One lysine gave this site its character: it sat in a loop at the edge of the surface, and two acidic side chains of the starting binder closed on it. The target was the beta-lactamase hydrolase-like protein phosphatase-like domain-containing protein from Gammaproteobacteria, and the binder was a nanobody. Every structure and every binding effect described here was computed; none of these binders was made or tested.

The target sequence was: MSLSIPNLLFVEPNHYAGGYVSPEALEQVKAAGITHVIDMLPDNEHGGFDEAGLAGELGLFYAHLPILGGHDLSRDNAEALDRLLAEAGDSKVLVHCMSGNRVGALFALRAHWVQGLPAVEALQVGRRYGLTKLEPLVIQLIGL

The starting nanobody was: EVQLVESGGGLVQAGGSLRLSCVASGITFGLNTMAWYRQPPGNERDWVATIVGSFIYYADSVKGRFTVSRDNAKNTLYLQMNSLEPEDTATYYCWDPDYRIWGQGTLVTVSS

In silico complex, binder last:
């Protein structure tokens, strides 16, 4: 099964992390058996595409958790991500932004601030979920 | 710090071509994720194109006429604009959505 999502990663057992989701990609997401989408794009980064609307038409569970920049890399948003993942349970979940980078960053913060992992391990969780450009900021936020 | 500087704008007759450049500094991971926007006089900024890794997405109004490319060795993003129309007149900006940094813009004027 091929998903046309840039920088797509699978993190067992049931998480997909990636970049931009086009209308065609969202239909592929449905066809692949992914049931939950967590969209981290601010409203103006969708290129005029109504992702929430199409997700609803496809019967996907959709949540919008916009992450603009460093101030949105917060404990509140890490906790919100944790709640959304808990609500999805064992269902297949796609979490995406533009490049996957903000996804990886927030997963690192969730791992450290919410799940209680040591900072070094939490950073590696972030890398598994796509953390690249934002790594220096995450290092600063988790005290490394 | 990350900085983006656009260049290559100017005056061109309808039907002509221009190539815009966006040079980035302070970038560690290259230009993997970048976008072009434009702001016509008196209007809001409109999305033109986005590149994420090997994926490139275009607005319907420029599809087939504009091509995005990049040269990571030179930290430069390009916008090749062909078959220019007066409606393409705008200030063109490059954008890094991860660092949330805009360039200062380069003006393109297409005369009939």
């Amino acid at each position: 099964m091929s998903l046309s999502i840039p920088n797509l990663l699978f993190v067992e057992p049931n998480h997909y992390a990636g970049g931009y989701v086009s209308p065609e990609a969202l239909e592929q997401v449905k066809a692949a058996g992914i049931t939950h989408v967590i969209d981290m794009l601010p409203d103006n980064e969708h290129g005029g595409f109504d992702e929430a609307g199409l997700a609803g038409e496809l019967g996907l569970f959709y949540a919008h958790l916009p992450i603009l920049g460093g101030h949105d890399l917060s404990r509140d948003n890490a906790e919100a991500l944790d709640r959304l993942l808990a609500e999805a349970g064992d269902s297949k979940v796609l979490v995406h932004c533009m490049s996957g980078n903000r996804v990886g960053a927030l997963f690192a913060l969730r791992a450290h601030w919410v799940q209680g992992l040591p900072a070094v391990e939490a950073l590696q969780v972030g890398r598994r979920y796509g953390l690249t450009k934002l790594e220096p900021l995450v290092i600063q936020l988790i005290g490394l | 710090e990350v900085q983006l500087v656009e260049s290559g704008g100017g005056l061109v007759q309808a039907g002509g071509s221009l190539r815009l450049s966006c040079v980035a500094s302070g970038i560690t991971f290259g230009l993997n994720t970048m976008a072009w926007y434009r702001q016509p006089p008196g209007n809001e900024r409109d999305w033109v194109a986005t590149i994420v890794g090997s994926f490139i997405y275009y607005a319907d109004s420029v599809k087939g006429r504009f091509t995005v490319s990049r040269d990571n060795a030179k930290n430069t993003l390009y916008l090749q604009m062909n078959s220019l129309e007066p409606e393409d007149t705008a200030t063109y900006y490059c954008w890094d959505p991860d660092y949330r940094i805009w360039g200062q813009g380069t003006l393109v004027t297409v005369s009939s």

Both chains are numbered sequentially, so binder positions do not follow an antibody scheme. The lysine was the target's K133. Near it lay M98, S99, N101 and R102, part of the HCxxGxxR motif typical of cysteine-dependent phosphatases. In the starting model, binder residues D96 and D98 in CDR3 formed salt bridges with K133, and Y99 packed against it. CDR2 covered a less polar patch: V52 lay against P6 and M98, F55 against S4, I5 and P6, and Y57 against Y20 and S22. At the far end of CDR3, R100 paired with E45 but also sat close to the like-charged R102.

The first variant carried G30→N in CDR1, and it was predicted to bind better than the starting design. G30 had made only marginal contact with the target's K133, whereas N30 formed a hydrogen bond to it through its backbone. Since glycine also has a backbone, the gain probably reflected a change in how the loop settled rather than new side-chain chemistry. N30 was carried forward.

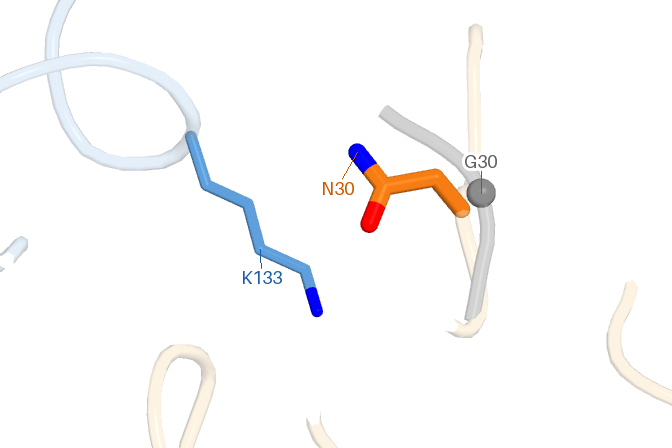
G30→N beside the target's K133, with the old side chain in gray, the new one in orange and the target residue in blue. Each close-up shows one of several predicted models, with close polar atoms joined by dashes; the text follows the consensus of the predictions, so the two can differ.

A triple variant followed, with N32→D in CDR1, Y57→F in CDR2 and P97→S in CDR3. It was predicted to bind far worse than the running best, which stayed unchanged. The contacts did not explain the size of the loss: F57 still packed on Y20 and S22 and added P6, S97 still lay against M98, and D32 merely lost a marginal approach to N7. With three mutations made together, none could be blamed.

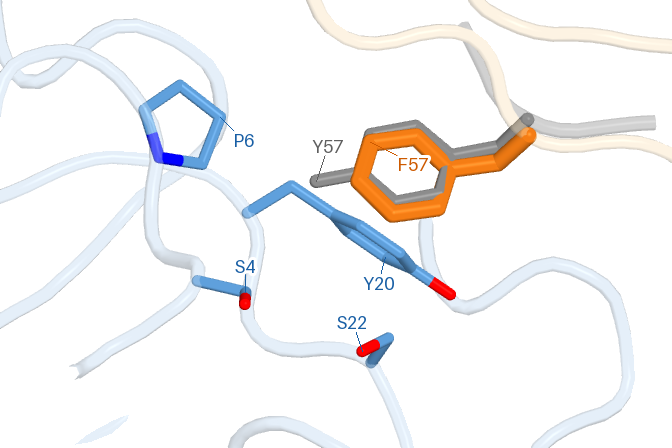
Y57→F in CDR2, drawn with the target's S4, P6, Y20 and S22.

R100→E, at the end of CDR3, strongly diminished predicted binding and was not kept. R100 had formed a salt bridge with E45 and a hydrogen bond to the backbone of L68. E100 packed on G69 and bonded to the backbone of G70 instead. W47 gained contacts with Y20, N44 and E45, but Y37 lost its hydrogen bond to the backbone of N44, and V52 and F55 each lost a contact. A likely reason is charge: an acid replaced the base that had paired with the target's E45.

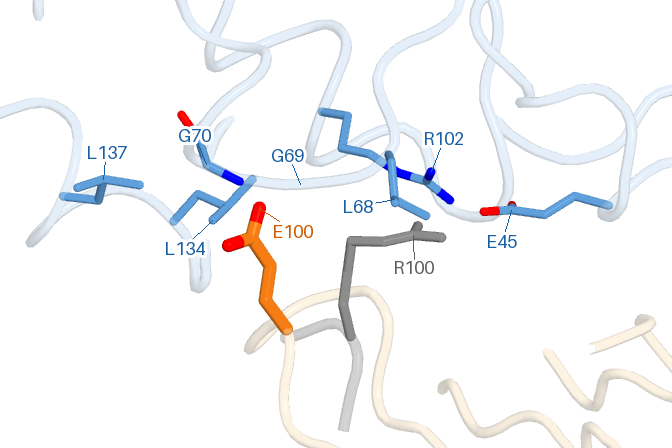
R100→E near the target's E45, L68, G69, G70 and R102.

The variant combining T33→E in CDR1 with P97→E and D98→Y in CDR3 underperformed the running best in silico by a wide margin, and was set aside. T33 had packed on M98 and S99, but E33 moved to K133. P97 had rested on M98, and E97 found no lasting partner. D98 had bridged to K133 and hydrogen-bonded to S99, while Y98 only packed on K133. The whole pose shifted as well. Loss of the D98 salt bridge may have contributed, though the three mutations cannot be separated.

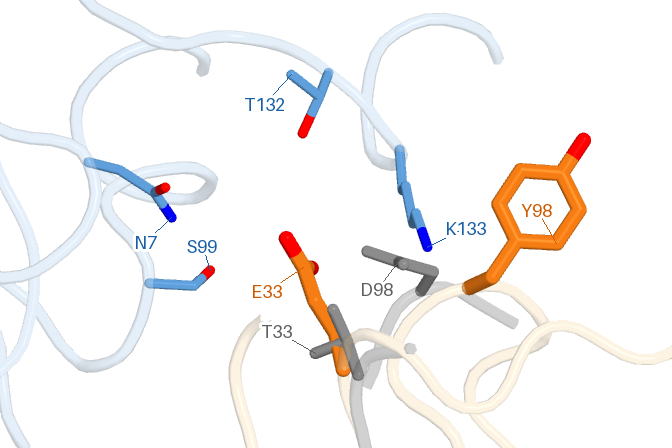
T33→E and D98→Y near the target's S99, T132 and K133, with the old binder laid onto the new pose.

V52→Q, a single mutation in CDR2, was predicted to bind far worse, so V52 remained. V52 had packed on P6 and M98. The model of the Q52 variant was too uncertain for its contacts to be read, but a polar amide probably suited that hydrophobic pair poorly.

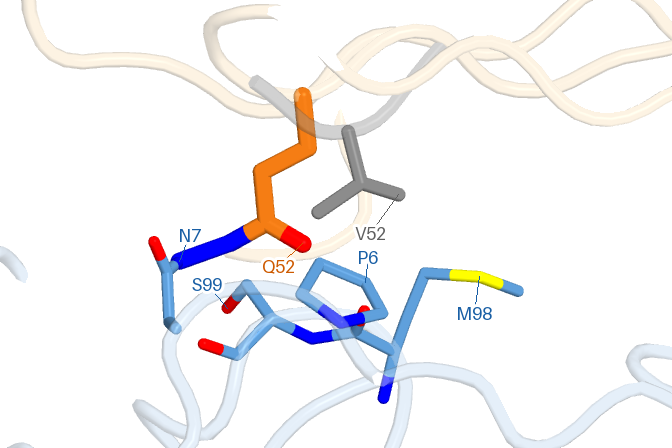
V52→Q in CDR2, with the target's P6, N7, M98 and S99.

N32→D was then tried alone, and it outperformed the running best in silico. The contacts offered no explanation, since N32 and D32 both made only marginal contact with N7. A negative charge on the side of the site that holds K133 may have helped at longer range. The result also indicated that N32→D was an unlikely culprit in the earlier triple variant, leaving Y57→F, P97→S or their combination. D32 joined N30 in the running best.

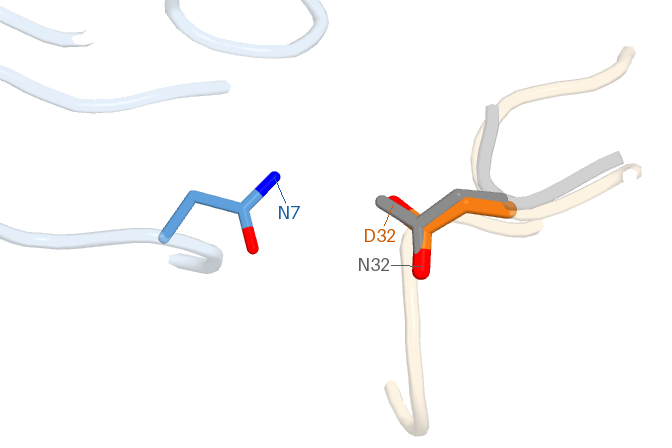
N32→D in CDR1, next to the target's N7.

F29→Y and T33→I in CDR1 were combined with F55→L in CDR2, and the resulting variant was predicted to bind far worse. In the running best, F29 had no lasting target contact, T33 packed on M98 and S99, and F55 covered S4, I5 and P6. No reliable pose was predicted for the variant, so the loss could not be traced to any one of the three. The running best was retained.

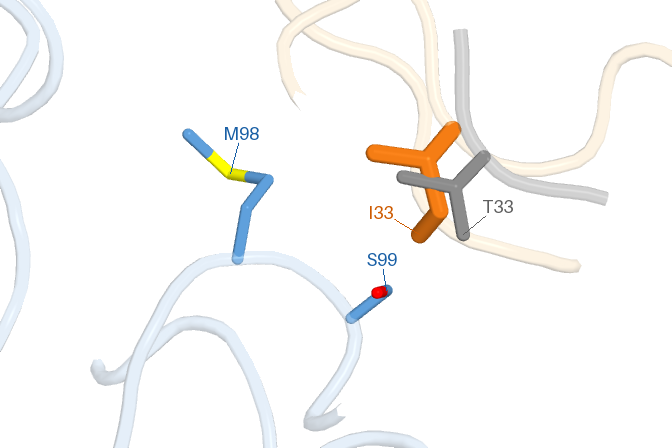
T33→I in CDR1, with the target's M98 and S99.

F55→L on its own also diminished predicted binding strongly, and F55 was kept. L55 held on to P6 but lost S4 and I5, and V52 lost its packing on M98. The smaller, non-aromatic side chain probably covered too little of the loop.

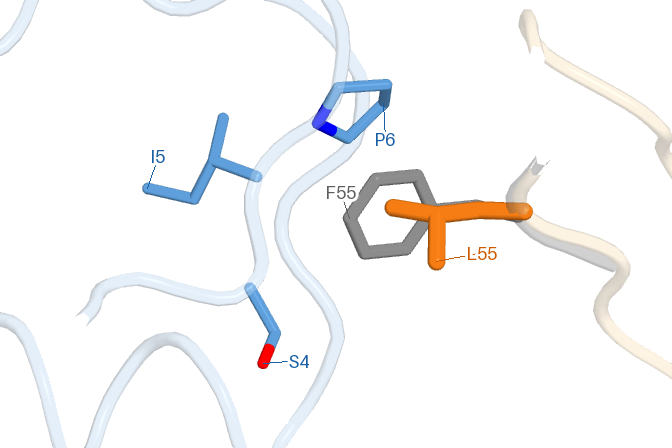
F55→L over the target's S4, I5 and P6.

With Y57→M in CDR2, the variant was predicted to bind far worse than the running best, and it was not adopted. Y57 had packed on Y20 and S22; M57 kept Y20 alone. A new contact between D98 and the target's L134 did not compensate. Methionine's lack of an aromatic ring was a plausible cause.

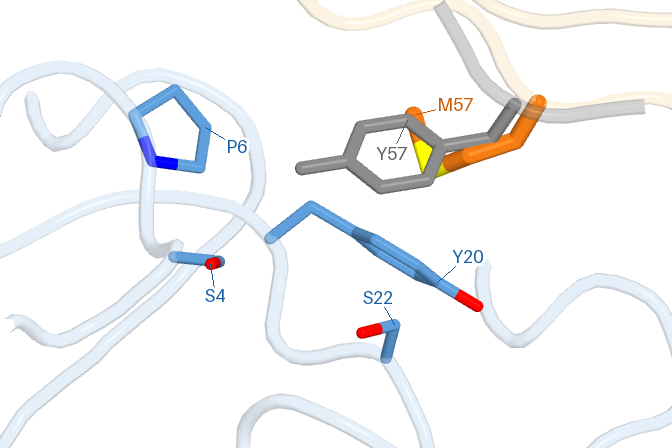
Y57→M in CDR2, with the target's S4, P6, Y20 and S22.

D32→R reversed the charge at position 32 and was predicted to bind far worse; D32 stayed. The variant had no trustworthy pose, so no contacts could be compared. Placing a positive charge in the neighborhood of K133 was the likeliest problem, in keeping with the result for N32→D.

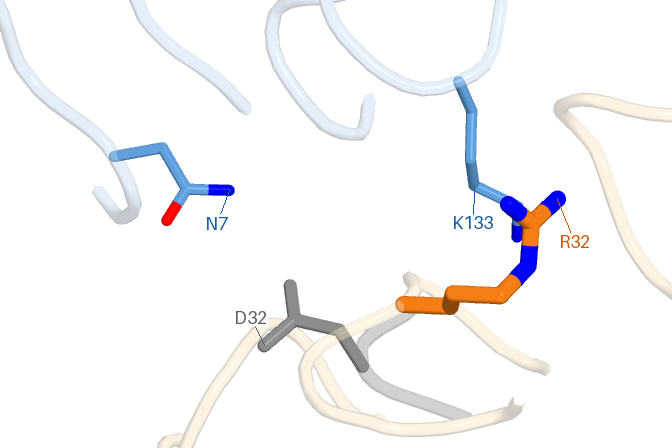
D32→R near the target's N7 and K133, laid onto the earlier design's pose.

V52→T was predicted to bind worse than the running best, a plain loss rather than a severe one, and was rejected. T52 kept its packing on P6 but exchanged its packing on M98 for a hydrogen bond to that residue's backbone. D32 also gained a hydrogen bond to N7. These polar gains apparently did not repay the lost hydrophobic contact.

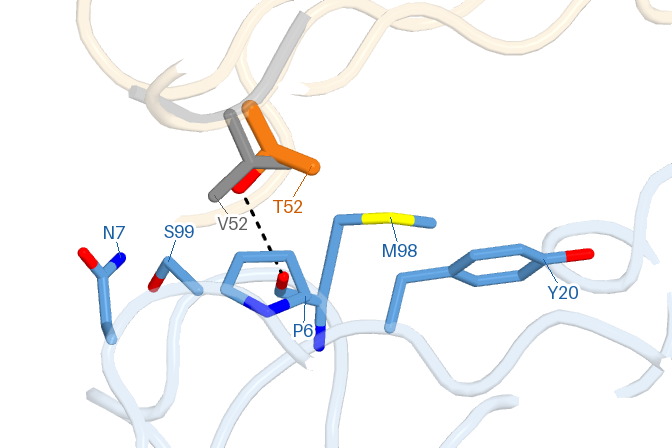
V52→T, with the target's P6, N7, Y20, M98 and S99.

The variant with F55→L, Y57→R and Y99→H was predicted to bind far worse, and none of its mutations was carried forward. The running best had F55 on S4, I5 and P6, Y57 on Y20 and S22, and Y99 on K133. The variant's pose was not dependable. F55→L was already costly by itself in the predictions, but the shares of Y57→R and Y99→H remained unknown.

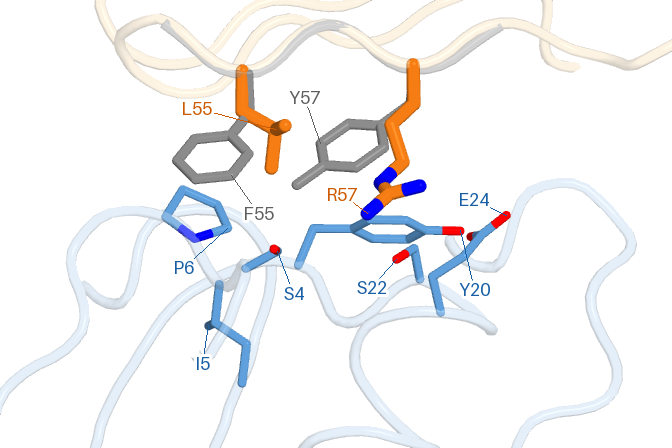
F55→L and Y57→R near the target's S4, I5, P6, Y20 and S22, laid onto the earlier design's pose.

V52→I and F55→Y in CDR2, together with Y99→F in CDR3, were predicted to boost binding over the running best. I52 kept P6 and M98 and added Y20. Y55 preserved all the contacts of F55, and F99 kept K133 while adding L134. Extra hydrophobic contact from I52 and F99 is a reasonable explanation, but the mutations were not tested separately. All three were carried forward.

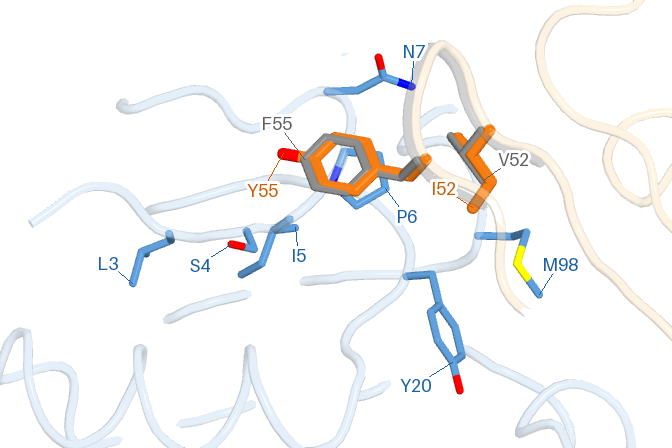
V52→I and F55→Y across the target's S4, I5, P6, Y20 and M98.

T50→I, Y57→H and F99→Y made up another variant, which was predicted to bind worse. I50 gained packing on Y20 and M98, but H57 lost S22, Y99 lost L134, and Y55 turned from S4 and I5 towards Y20. The added bulk at position 50 therefore came with losses elsewhere, and no single mutation could be held responsible. The running best did not change.

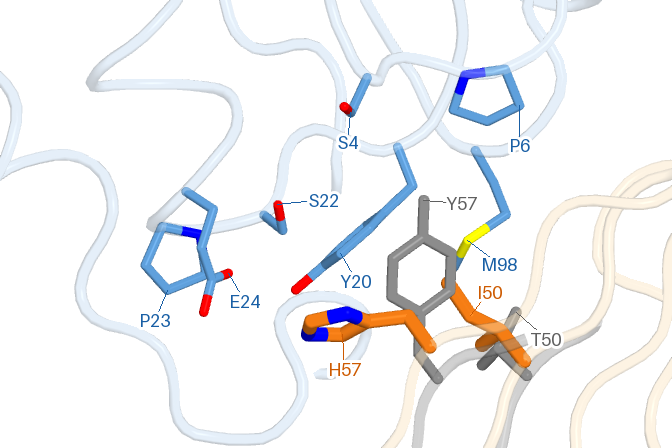
T50→I and Y57→H, with the target's S4, P6, Y20, S22 and M98.

F29→I and L31→I in CDR1 were joined with R100→S in CDR3, and this variant outperformed the running best in silico. Neither CDR1 residue had a lasting target contact before or after. S100 gave up the salt bridge with E45, kept its packing on L68 and hydrogen-bonded to the backbone of G69. T33 and T50 gained packing on M98, and P97 gained a backbone hydrogen bond to R102. Relief of the like charges of R100 and R102 may have helped, but the credit belongs to the group. All three mutations were retained.

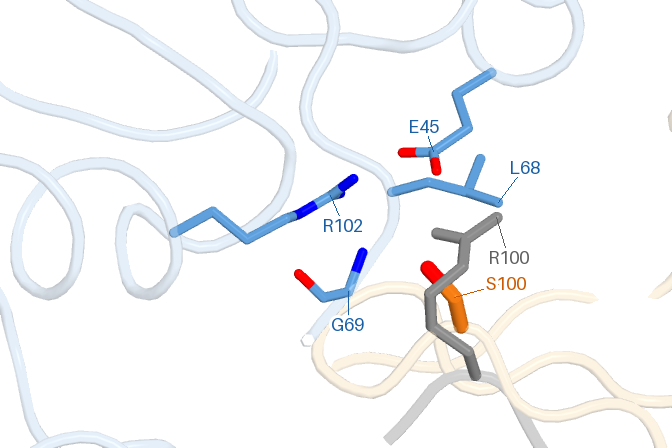
R100→S near the target's E45, L68, G69 and R102.

T33→D, made alone, was predicted to bind worse, and T33 was kept. D33 still touched S99 but lost M98, while N30 lost its contacts with K133 and I52 lost Y20. New contacts from I52 to S99 and from D98 to N101 did not make up for this. A charged group was probably a poor match for M98.

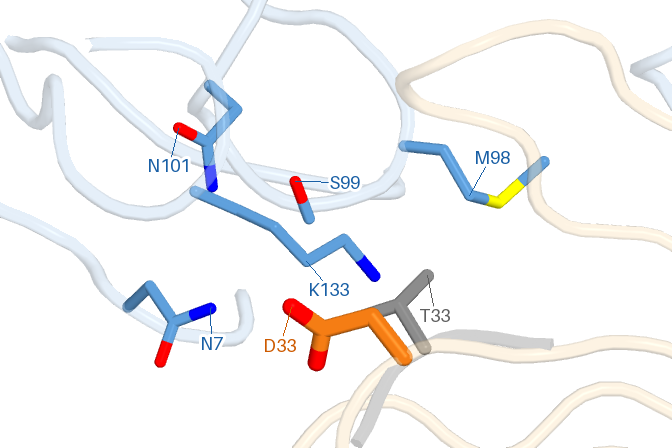
T33→D, with the target's M98, S99, N101 and K133.

T28→V, Y57→S and D96→G were combined in a variant predicted to bind far worse than the running best. T28 had made only marginal contact with K133 and P136, Y57 had packed on Y20, and D96 had bridged to K133. No pose could be relied on. Removing the acid at position 96 took away a partner for K133, a plausible contributor, but the variant did not isolate it.

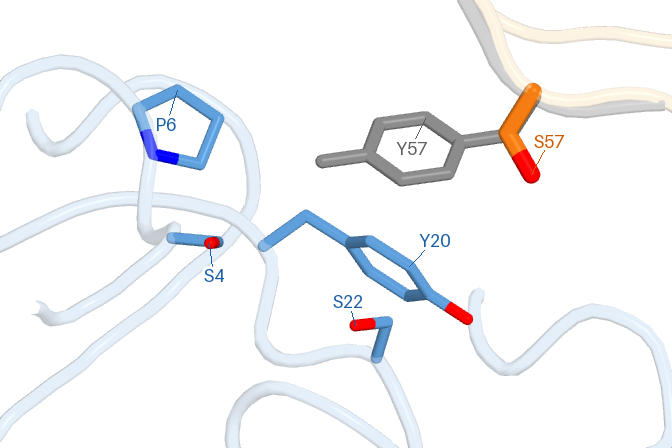
Y57→S near the target's P6, Y20 and S22, laid onto the earlier design's pose.

The running best therefore stood as the overall best, with F29→I, G30→N, L31→I, N32→D, V52→I, F55→Y, Y99→F and R100→S relative to the start. It was predicted to bind far better than the starting design, and its modelled interface was confident.

The final sequence was: EVQLVESGGGLVQAGGSLRLSCVASGITINIDTMAWYRQPPGNERDWVATIIGSYIYYADSVKGRFTVSRDNAKNTLYLQMNSLEPEDTATYYCWDPDFSIWGQGTLVTVSS

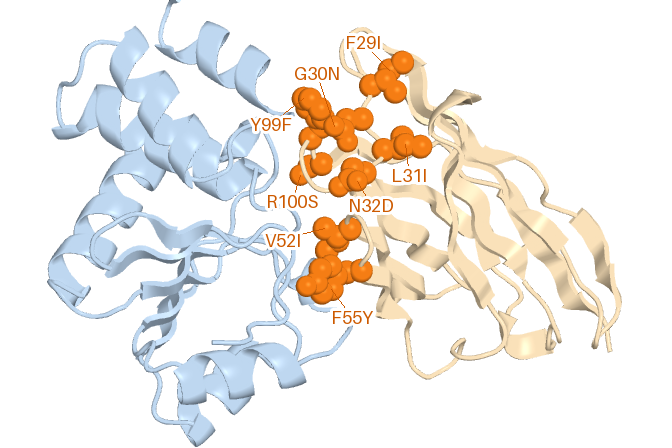
The whole final complex, with the target in pale blue, the binder in pale orange and the side chains that differ from the start as orange spheres.

For this target, the predictions favored a binder that set acids against K133 and hydrophobic or aromatic side chains against the neighboring loops. D96 and D98 carried the charged contacts; both variants that replaced one of them lost heavily, though always alongside other mutations. At position 32, they favored an acid and strongly disfavored arginine. N30 added a backbone contact to K133.

In CDR2, position 52 called for a branched hydrophobic side chain facing P6 and M98: glutamine and threonine each did worse alone, while isoleucine appeared in a successful group. Position 55 called for an aromatic ring over S4 and P6. Leucine was costly there, and tyrosine was accepted as part of a group. Y57 was best left in place, since methionine alone was costly and every group that changed it lost.

T33 suited the space beside M98 and S99. Aspartate there was unfavorable alone, and glutamate and isoleucine appeared only in losing groups. At position 99, phenylalanine reached both K133 and L134, though its own effect was never isolated. At position 100, the predictions disfavored glutamate near E45, while serine was accepted within a group. The main things to avoid were polar replacements at position 52, loss of the aromatic ring at position 55, and a positive charge at position 32.